Varying a minibinder against bacterial cytidine deaminase

The target is a bacterial cytidine deaminase: MDNQALIKEAIKAREKAYTPYSKFKVGAALLTKEGKVYHGCNVENAAYSLCNCAERTALFAAYAEGDHEYARLAVVADTPGPCSPCGACRQVISELCPPQMEVIMSNMKGDTQIMTVAELLPGAFNQEDLHG

The starting minibinder is: GPLTEAERRRRLARRLRHADRIIEEERRYGLFGMSSQAAYSFYYLAEALAEDPLTTPAQRRRLLELIEEAMERMGPSHPVFQLLRDLRREHFQ

The two are predicted to dock like this:
Amino acid sequence: MDNQALIKEAIKAREKAYTPYSKFKVGAALLTKEGKVYHGCNVENAAYSLCNCAERTALFAAYAEGDHEYARLAVVADTPGPCSPCGACRQVISELCPPQMEVIMSNMKGDTQIMTVAELLPGAFNQEDLHG
Amino acid sequence: GPLTEAERRRRLARRLRHADRIIEEERRYGLFGMSSQAAYSFYYLAEALAEDPLTTPAQRRRLLELIEEAMERMGPSHPVFQLLRDLRREHFQ
């Protein structure tokens, strides 16, 4: 599955987002090393700490199914440029994904940026340097 | 049916808490200003709050503080900076 196919899966996932507060819909598609795709979309909650981003939704769904080896992650939103994960999601991505794994950030217009997990959270090799 | 005024006011309060928490989480976890997801989520919440006539003066004052912190974190080259500056100009003078 190439990058464009994974982006289309993320766009499909975005349509299911629950965003009554921000109205900002995000979709994610996680490709496992065995070729399975997990969808994620952001699901908001009245209590902000209970909101779940699209990236975490896809990762946690895959993990709960016993799929722990990941090949690529795509993230999309309706933004002028490619959509980057928030800081909280970057922390989860860093925890669960290998540092060399590519994360494809895209928008609804085909603009893309690819970064590795390590690049998303510079200095992730020492998490104490990132807290606070 | 349509939301009651009380339900609308509770929804506005929740939106303001969300805007506040986005800034706090980016302060805690964000390494370099403000991610595009956080920035656009904040902008749409701020727009909804600024445009709603039921938003109280106290809520508007808090929102303005959050807008100014968000803009400082983003810096003027961030695409959402201009959207927030326009929102501030239109609704807070």
């Amino acid at each position: 599955m190439d990058n464009q196919a994974l982006i289309k899966e993320a766009i499909k996932a975005r349509e299911k987002a629950y965003t009554p507060y921000s109205k900002f819909k995000v979709g994610a598609a996680l490709l496992t090393k065995e070729g399975k795709v997990y969808h994620g979309c952001n699901v908001e909650n009245a209590a902000y700490s209970l909101c779940n981003c699209a990236e975490r939704t896809a990762l946690f769904a895959a993990y709960a199914e016993g799929d722990h080896e990941y090949a690529r992650l795509a993230v999309v939103a309706d933004t002028p440029g490619p959509c980057s994960p928030c800081g909280a999601c970057r922390q989860v991505i860093s925890e669960l994904c290998p540092p060399q794994m590519e994360v494809i950030m895209s928008n609804m217009k085909g603009d893309t940026q690819i970064m590795t997990v390590a690049e998303l959270l510079p200095g992730a090799f020492n998490q104490e340097d990132l807290h606070g | 049916g349509p939301l009651t005024e009380a339900e609308r006011r509770r929804r506005l309060a929740r939106r303001l808490r969300h805007a506040d928490r986005i800034i706090e989480e980016e302060r805690r976890y964000g390494l370099f200003g403000m991610s595009s997801q956080a920035a656009y989520s904040f902008y749409y919440l701020a727009e909804a709050l600024a445009e709603d006539p039921l938003t109280t003066p106290a809520q508007r004052r808090r929102l303005l503080e959050l807008i100014e912190e968000a803009m400082e974190r983003m810096g003027p080259s961030h695409p959402v900076f201009q959207l927030l500056r326009d929102l501030r100009r239109e609704h807070f003078q």

All structures and binding effects described here are computed, and none has been measured.

The first candidate carries L45M. The binder's Leu45, in its second helix, rests against the target's Tyr21 and Ser22. Predicted affinity decreases, and no reliable bound arrangement emerges. A branched leucine may fit this loop better than a flexible methionine does.

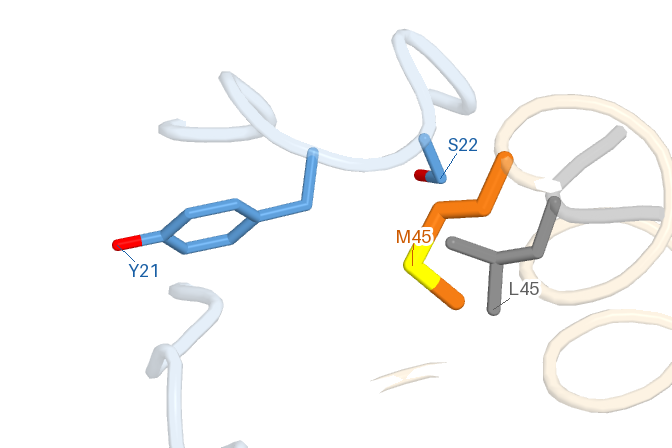
L45M beside target Tyr21 and Ser22, with the old side chain in gray, the new one in orange and target residues in blue. Only one of the repeated predictions is pictured each time, with dashes for its possible hydrogen bonds; the text counts only contacts that most of the models share.

R15F/Q37F changes both of the first two helices. Binder Arg15 lies against target Tyr21 and hydrogen bonds to the backbone there and at Pro20. Binder Gln37 nestles among the target's Phe24, Val26 and Cys83 to Pro85, bonding to Glu55 and Ser84. The pair is predicted to be severely damaging. The complex is too uncertain to inspect, but phenylalanine cannot reproduce either side chain's hydrogen bonds, a plausible cost.

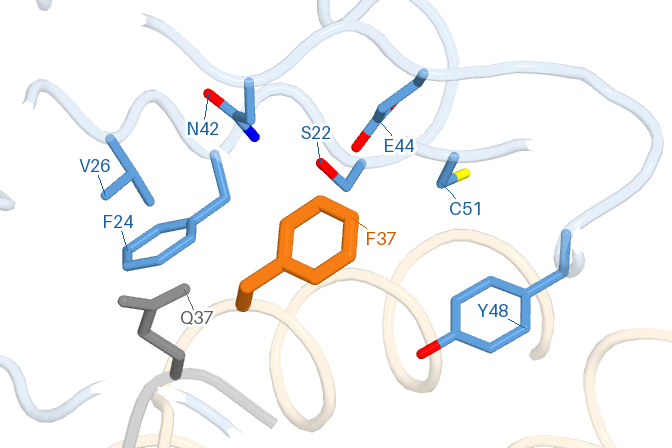
Q37F amid target residues including Phe24, Val26, Glu44 and Tyr48.

Next is R14K/E26R, in the first helix, where Arg14 touches target Tyr21 and Ala46, and Glu26 bonds to the backbone of target Gly87. Predicted affinity falls relative to the start. With no trustworthy placement of the binder, the effects of the lysine and the charge reversal remain unresolved.

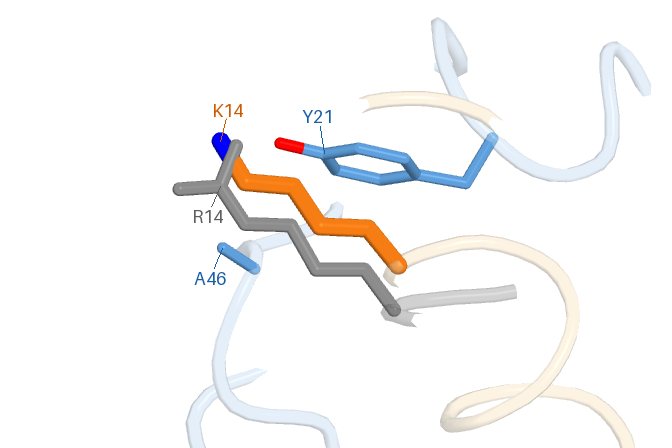
R14K with target Tyr21 and Ala46.

R14I alone replaces that same arginine beside target Tyr21 and Ala46. Predicted affinity increases greatly, making this the best design so far, and R14I is carried forward. Isoleucine keeps both partners, and its compact, nonpolar shape probably suits an aromatic ring and a methyl group better than a long, charged chain does. Elsewhere, binder Tyr29 reaches target Gln91 and binder Ser35 bonds to the backbone of target Pro85, while binder Gln37 leaves target Phe24.

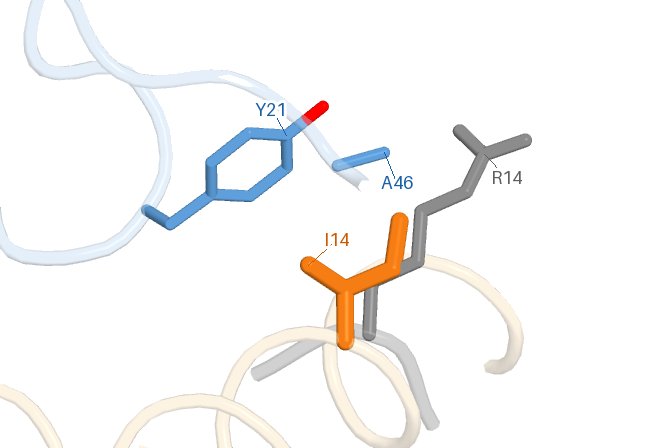
R14I with target Tyr21 and Ala46.

I22M/M34V alters binder Ile22, which leans on target Tyr48, and Met34, a loop residue with no lasting target contact. The combination is predicted to be damaging. Met22 still meets Tyr48, and the Val34 backbone bonds to target Ser84 and Arg90. However, the binder shifts, and its Glu26 and Tyr29 lose their hold around target Gly87 and Ala88, which may outweigh the new bonds.

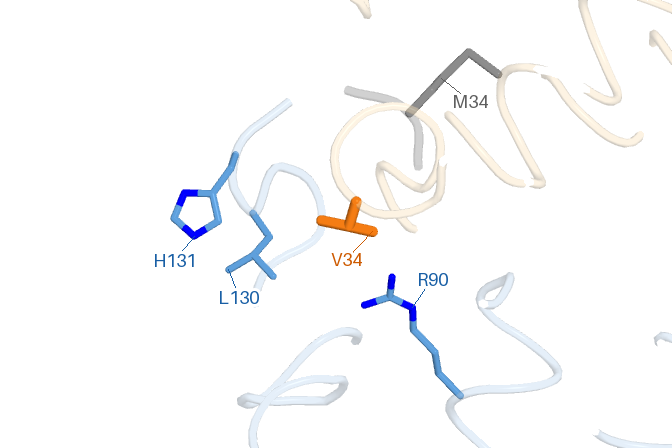
M34V near target Arg90, Leu130 and His131, with the old binder laid onto the new pose.

In E26H/A38Y, the binder residues replaced are Glu26, bonded to target Gly87, and Ala38, which only grazes target Cys86. Modelled affinity drops. Tyr38 settles against Cys86 and Gly87 and bonds to the target backbone at Gly87 and Ala88, but the binder's His26 finds no stable partner and its Tyr29 comes away. The new ring seems to gain its contacts at its neighbors' expense.

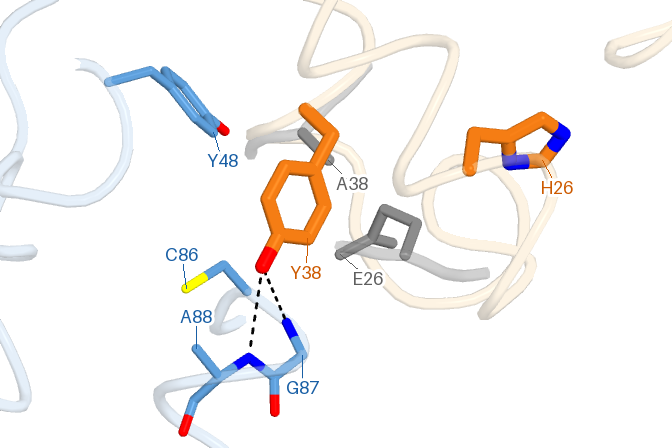
A38Y and E26H around target Tyr48, Cys86, Gly87 and Ala88.

H18L/M34F pairs another change at the unengaged Met34 with one at binder His18, which touches target Tyr21 and Tyr48 and bonds to the backbone of Asn45 and Ala46. Predicted affinity decreases. Leu18 retains the aromatic neighbors but cannot form those bonds, a likely part of the loss. Phe34 stays unengaged, and among other rearrangements binder Ile22 separates from target Tyr48.

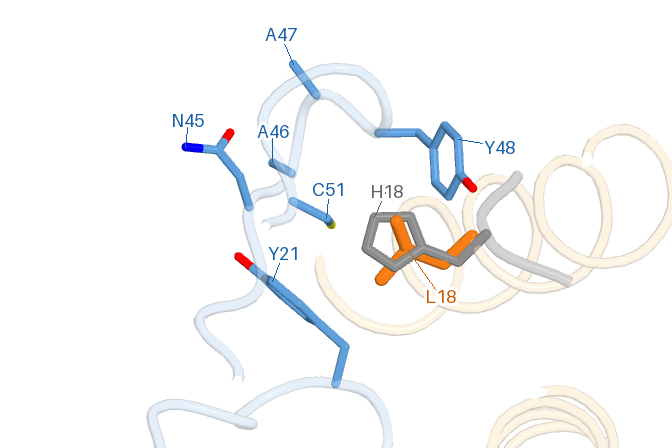
H18L among target residues including Tyr21, Asn45, Ala46 and Tyr48.

S36I replaces a small binder residue that hydrogen bonds with target Ser84 through both backbone and side chain. This mutation is predicted to be damaging. Ile36 presses against target Cys83 and Ser84 and keeps the bond from its own backbone, but the added nonpolar contact apparently does not repay the missing hydroxyl.

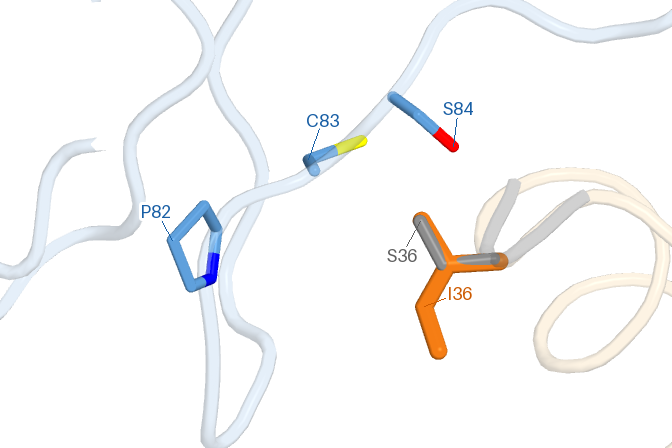
S36I beside target Pro82, Cys83 and Ser84.

R21K/Y44F swaps binder Arg21, next to target Tyr48, and binder Tyr44, next to target Phe24. Predicted affinity is essentially unchanged, and the R14I design remains the best so far. Both replacements keep their partners, suggesting that neither the arginine's guanidinium group nor the tyrosine's hydroxyl is essential.

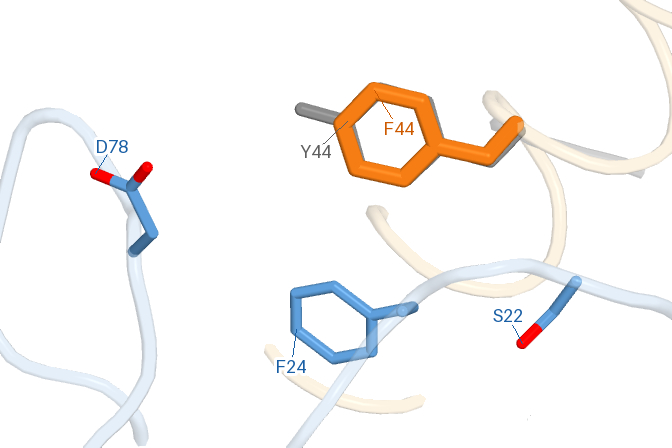
Y44F with target Ser22, Phe24 and Asp78.

Y40R changes the binder tyrosine that lies across target Phe24, Thr79 and Pro80. The result is a large decrease in predicted affinity. Arg40 reaches the same residues, so the list of partners does not explain it. Perhaps a flat ring covers this largely nonpolar patch much better than a flexible, charged chain.

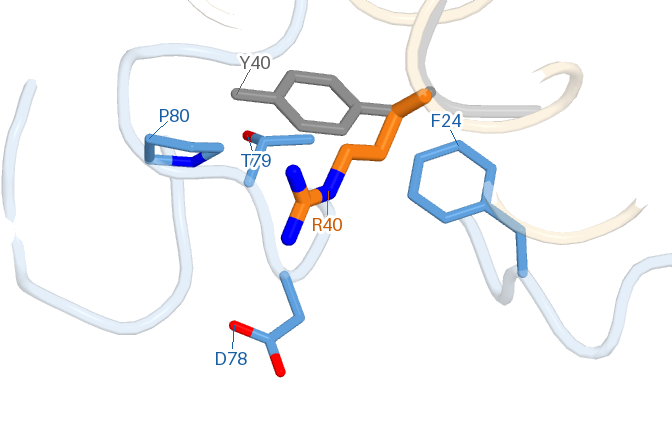
Y40R against target Phe24, Asp78, Thr79 and Pro80.

R15E reverses the charge of binder Arg15, which bonds to the target backbone at Pro20 and Tyr21 and sits near the target's positive Lys23. The reversal is predicted to be tolerated, with no real gain, and is not kept. Glu15 still touches Tyr21 but loses the bonds. Binder Arg11 moves in to bond with Pro20, possibly compensating, though it inherits the closeness to Lys23.

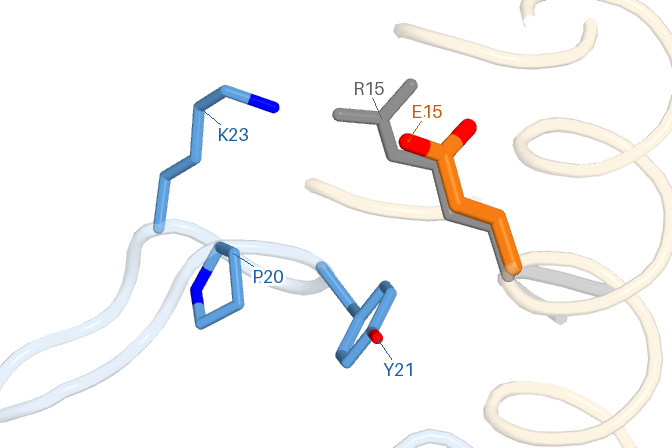
R15E near target Pro20, Tyr21 and Lys23.

R11E/R15K replaces both of those binder arginines. In the best design so far, Arg11 only brushes target Pro20 and Tyr21, while Arg15 bonds to them. Predicted affinity holds about level, and the pair is set aside. Glu11 has no persistent contact and Lys15 simply rests on Tyr21, so the hydrogen bonds to this stretch of backbone look dispensable.

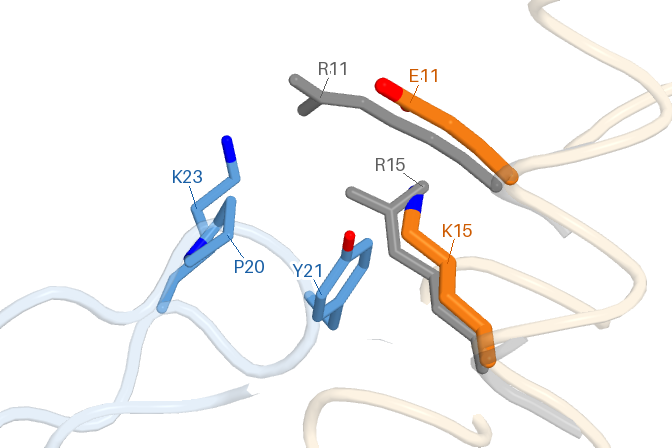
R15K and R11E near target Pro20, Tyr21 and Lys23.

R11E/L45S combines the same change at the peripheral Arg11 with one at binder Leu45, the neighbor of target Tyr21 and Ser22. Predicted affinity decreases sharply, and the binder cannot be placed with confidence. Since R11E is tolerated alongside R15K, suspicion falls on the small, polar serine. Together with L45M, this suggests that leucine's shape and nonpolar bulk both matter.

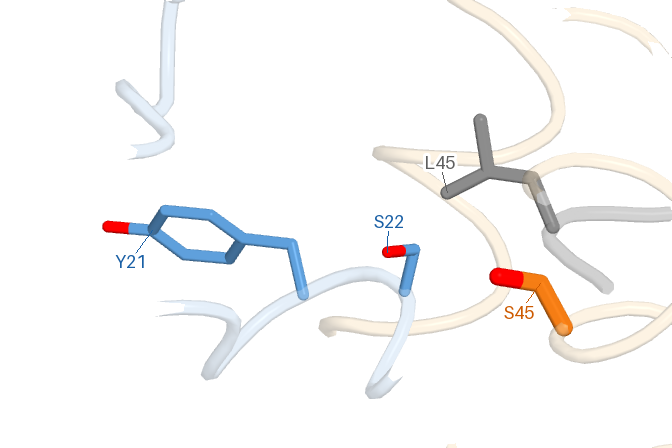
L45S beside target Tyr21 and Ser22.

R21N/A38W revisits binder Arg21, against target Tyr48, and binder Ala38, at the edge of target Cys86. This candidate has lower predicted affinity. Asn21 stays with Tyr48 and Trp38 covers target Cys86 and Gly87, but the binder's Glu26 and Tyr29 lose their contacts around Gly87 and Ala88. The resemblance to A38Y suggests that a large ring crowds this spot, although neither mutation is tested alone.

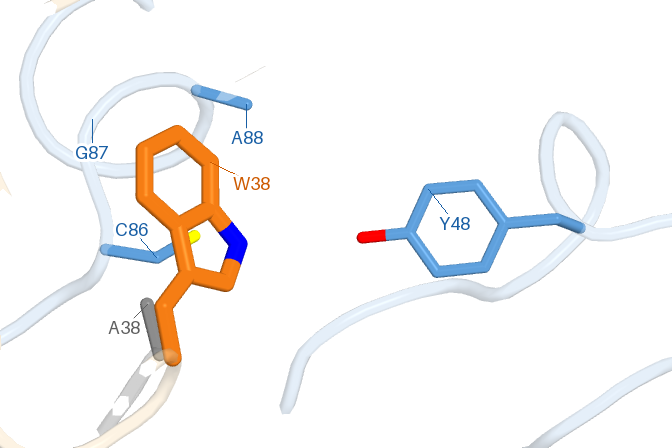
A38W with target Tyr48, Cys86, Gly87 and Ala88.

E26I/S35V exchanges two binder side chains that bond to the target backbone, Glu26 at Gly87 and Ser35 at Pro85. The pair is predicted to be tolerated but does not displace the best design so far. Ile26 makes no lasting contact, while Val35 uses its backbone to bond with target Ser84, which may offset what is lost.

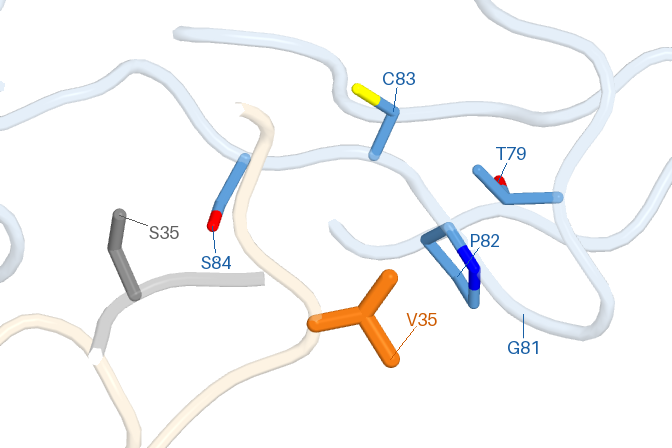
S35V near target Thr79 and Gly81 to Ser84, with the old binder laid onto the new pose.

H18I/M74V changes binder His18, with its backbone partners Asn45 and Ala46 on the target, and Met74, a third-helix residue without a regular target contact. Computed affinity decreases. Val74 stays off the interface, and Ile18 touches target Tyr21 and Tyr48 without hydrogen bonding, just as leucine does. Both candidates point toward a need for histidine's polar ring, though each includes a second mutation.

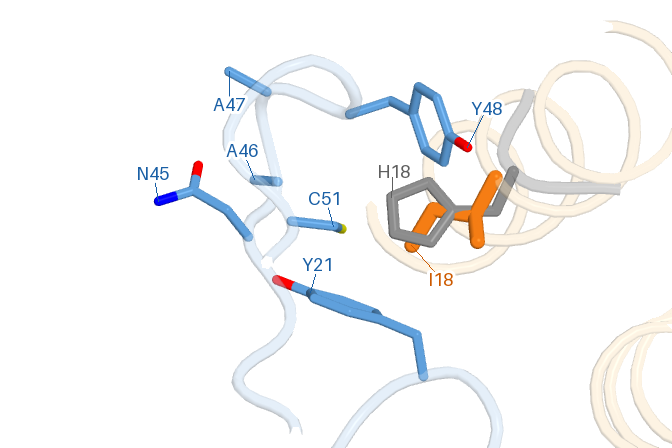
H18I among target residues including Tyr21, Asn45, Ala46 and Tyr48.

R21G/L31P alters binder Arg21, beside target Tyr48, and the binder's loop residue Leu31, which touches target Pro122. The pair is predicted to be advantageous, and both mutations join R14I in the best design so far. Gly21 hardly reaches Tyr48 and Pro31 has no consistent partner, so direct contacts do not explain the gain. The binder may settle differently: its His18 now meets target Glu44 and its Ser41 meets target Phe24, while bonds to the target backbone at Pro20, Ala46 and Pro85 disappear.

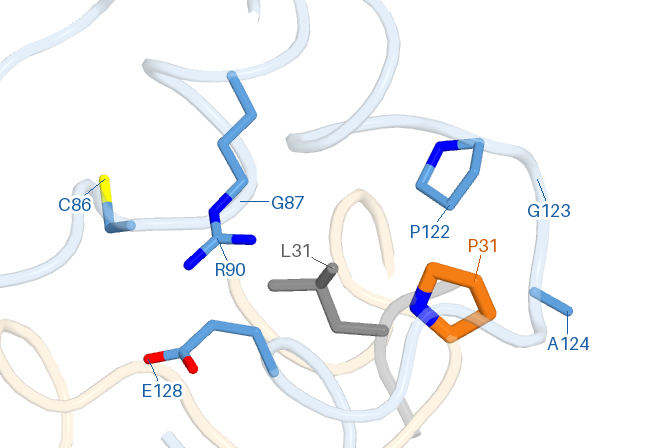
L31P with target residues including Gly87, Arg90 and Pro122.

A38K/A39G replaces neighboring alanines in the binder's second helix, neither of which now keeps contact with the target. Predicted affinity increases, and both mutations are carried forward. Lys38 lies along target Cys86 and hydrogen bonds to target Tyr48, while Gly39 remains unengaged. Binder Glu26 also gains Cys86, and binder Phe32 gains target Gly87 and Arg90. A slender lysine may fit where rings displace neighbors, though the glycine could contribute too.

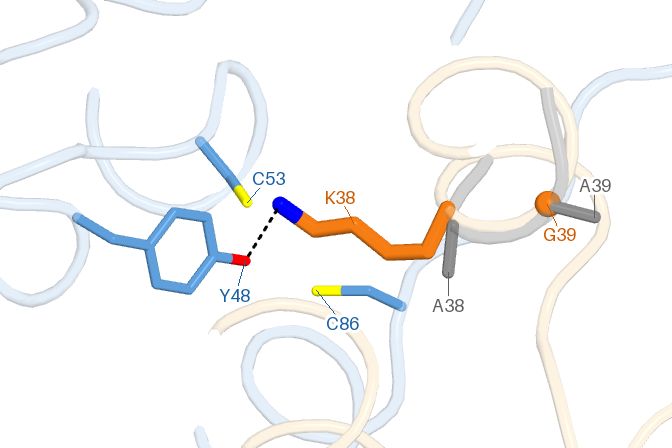
A38K and A39G with target Tyr48, Cys53 and Cys86.

P31F/S35L changes the binder loop, where Pro31 by now rests on target Leu121 and Ser35 skims target Ser84 to Cys86 and Arg90. These mutations are predicted to be damaging and are not kept. Neither larger side chain finds a stable partner, binder Glu26 leaves Cys86, and binder Ser36 loses a bond to Ser84. The extra bulk may disturb how the loop sits.

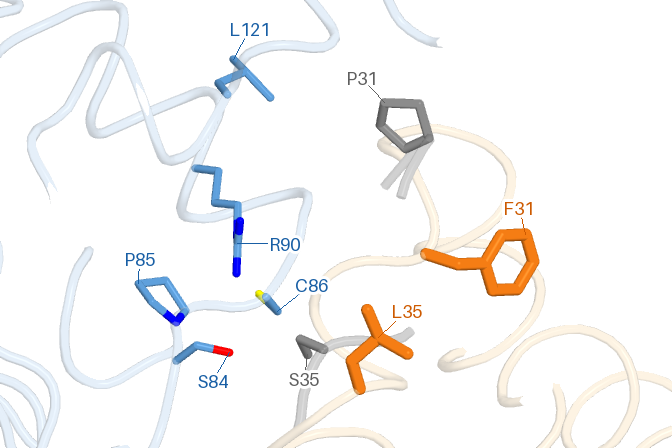
S35L and P31F near target Ser84, Pro85, Cys86, Arg90 and Leu121.

The best design overall, with far higher predicted affinity than the start, is R14I/R21G/L31P/A38K/A39G: GPLTEAERRRRLAIRLRHADGIIEEERRYGPFGMSSQKGYSFYYLAEALAEDPLTTPAQRRRLLELIEEAMERMGPSHPVFQLLRDLRREHFQ

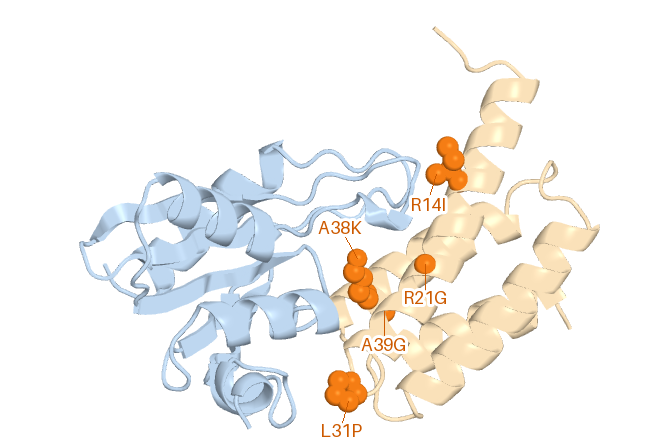
The whole final complex, with the target in pale blue, the binder in pale orange and side chains that differ from the start as orange spheres.

Around the target's Tyr21, Ser22 and Ala46, the predictions favor branched, nonpolar binder side chains: isoleucine at position 14, the clearest single gain, and leucine at 45. They also favor histidine at 18, which combines contact with target Tyr21 and Tyr48 with a bond to the Asn45 backbone. Target Phe24 is best served by aromatic rings, especially binder Tyr40, while position 44 appears to accept tyrosine or phenylalanine.

Along the target's Cys83 to Ala88, the preference is for well-placed polar groups. Binder Ser36 and Gln37 bond to target Ser84, with Gln37 also reaching target Glu55. Binder Lys38, introduced with Gly39, links target Cys86 and Tyr48. The binder's Ile22 and Glu25 also hold Tyr48, and its Tyr29, Pro31 and Phe32 cover the surface from target Gly87 across to Leu121.

Binder positions 11, 15 and 21 allow some variety. The predictions argue against positive charge at 14 or 40, methionine or serine at 45, nonpolar replacements at 18, 36 or 37, and large rings at 38, although several of these warnings rest on paired mutations. Added bulk is generally disfavored here when its new contacts cost existing ones.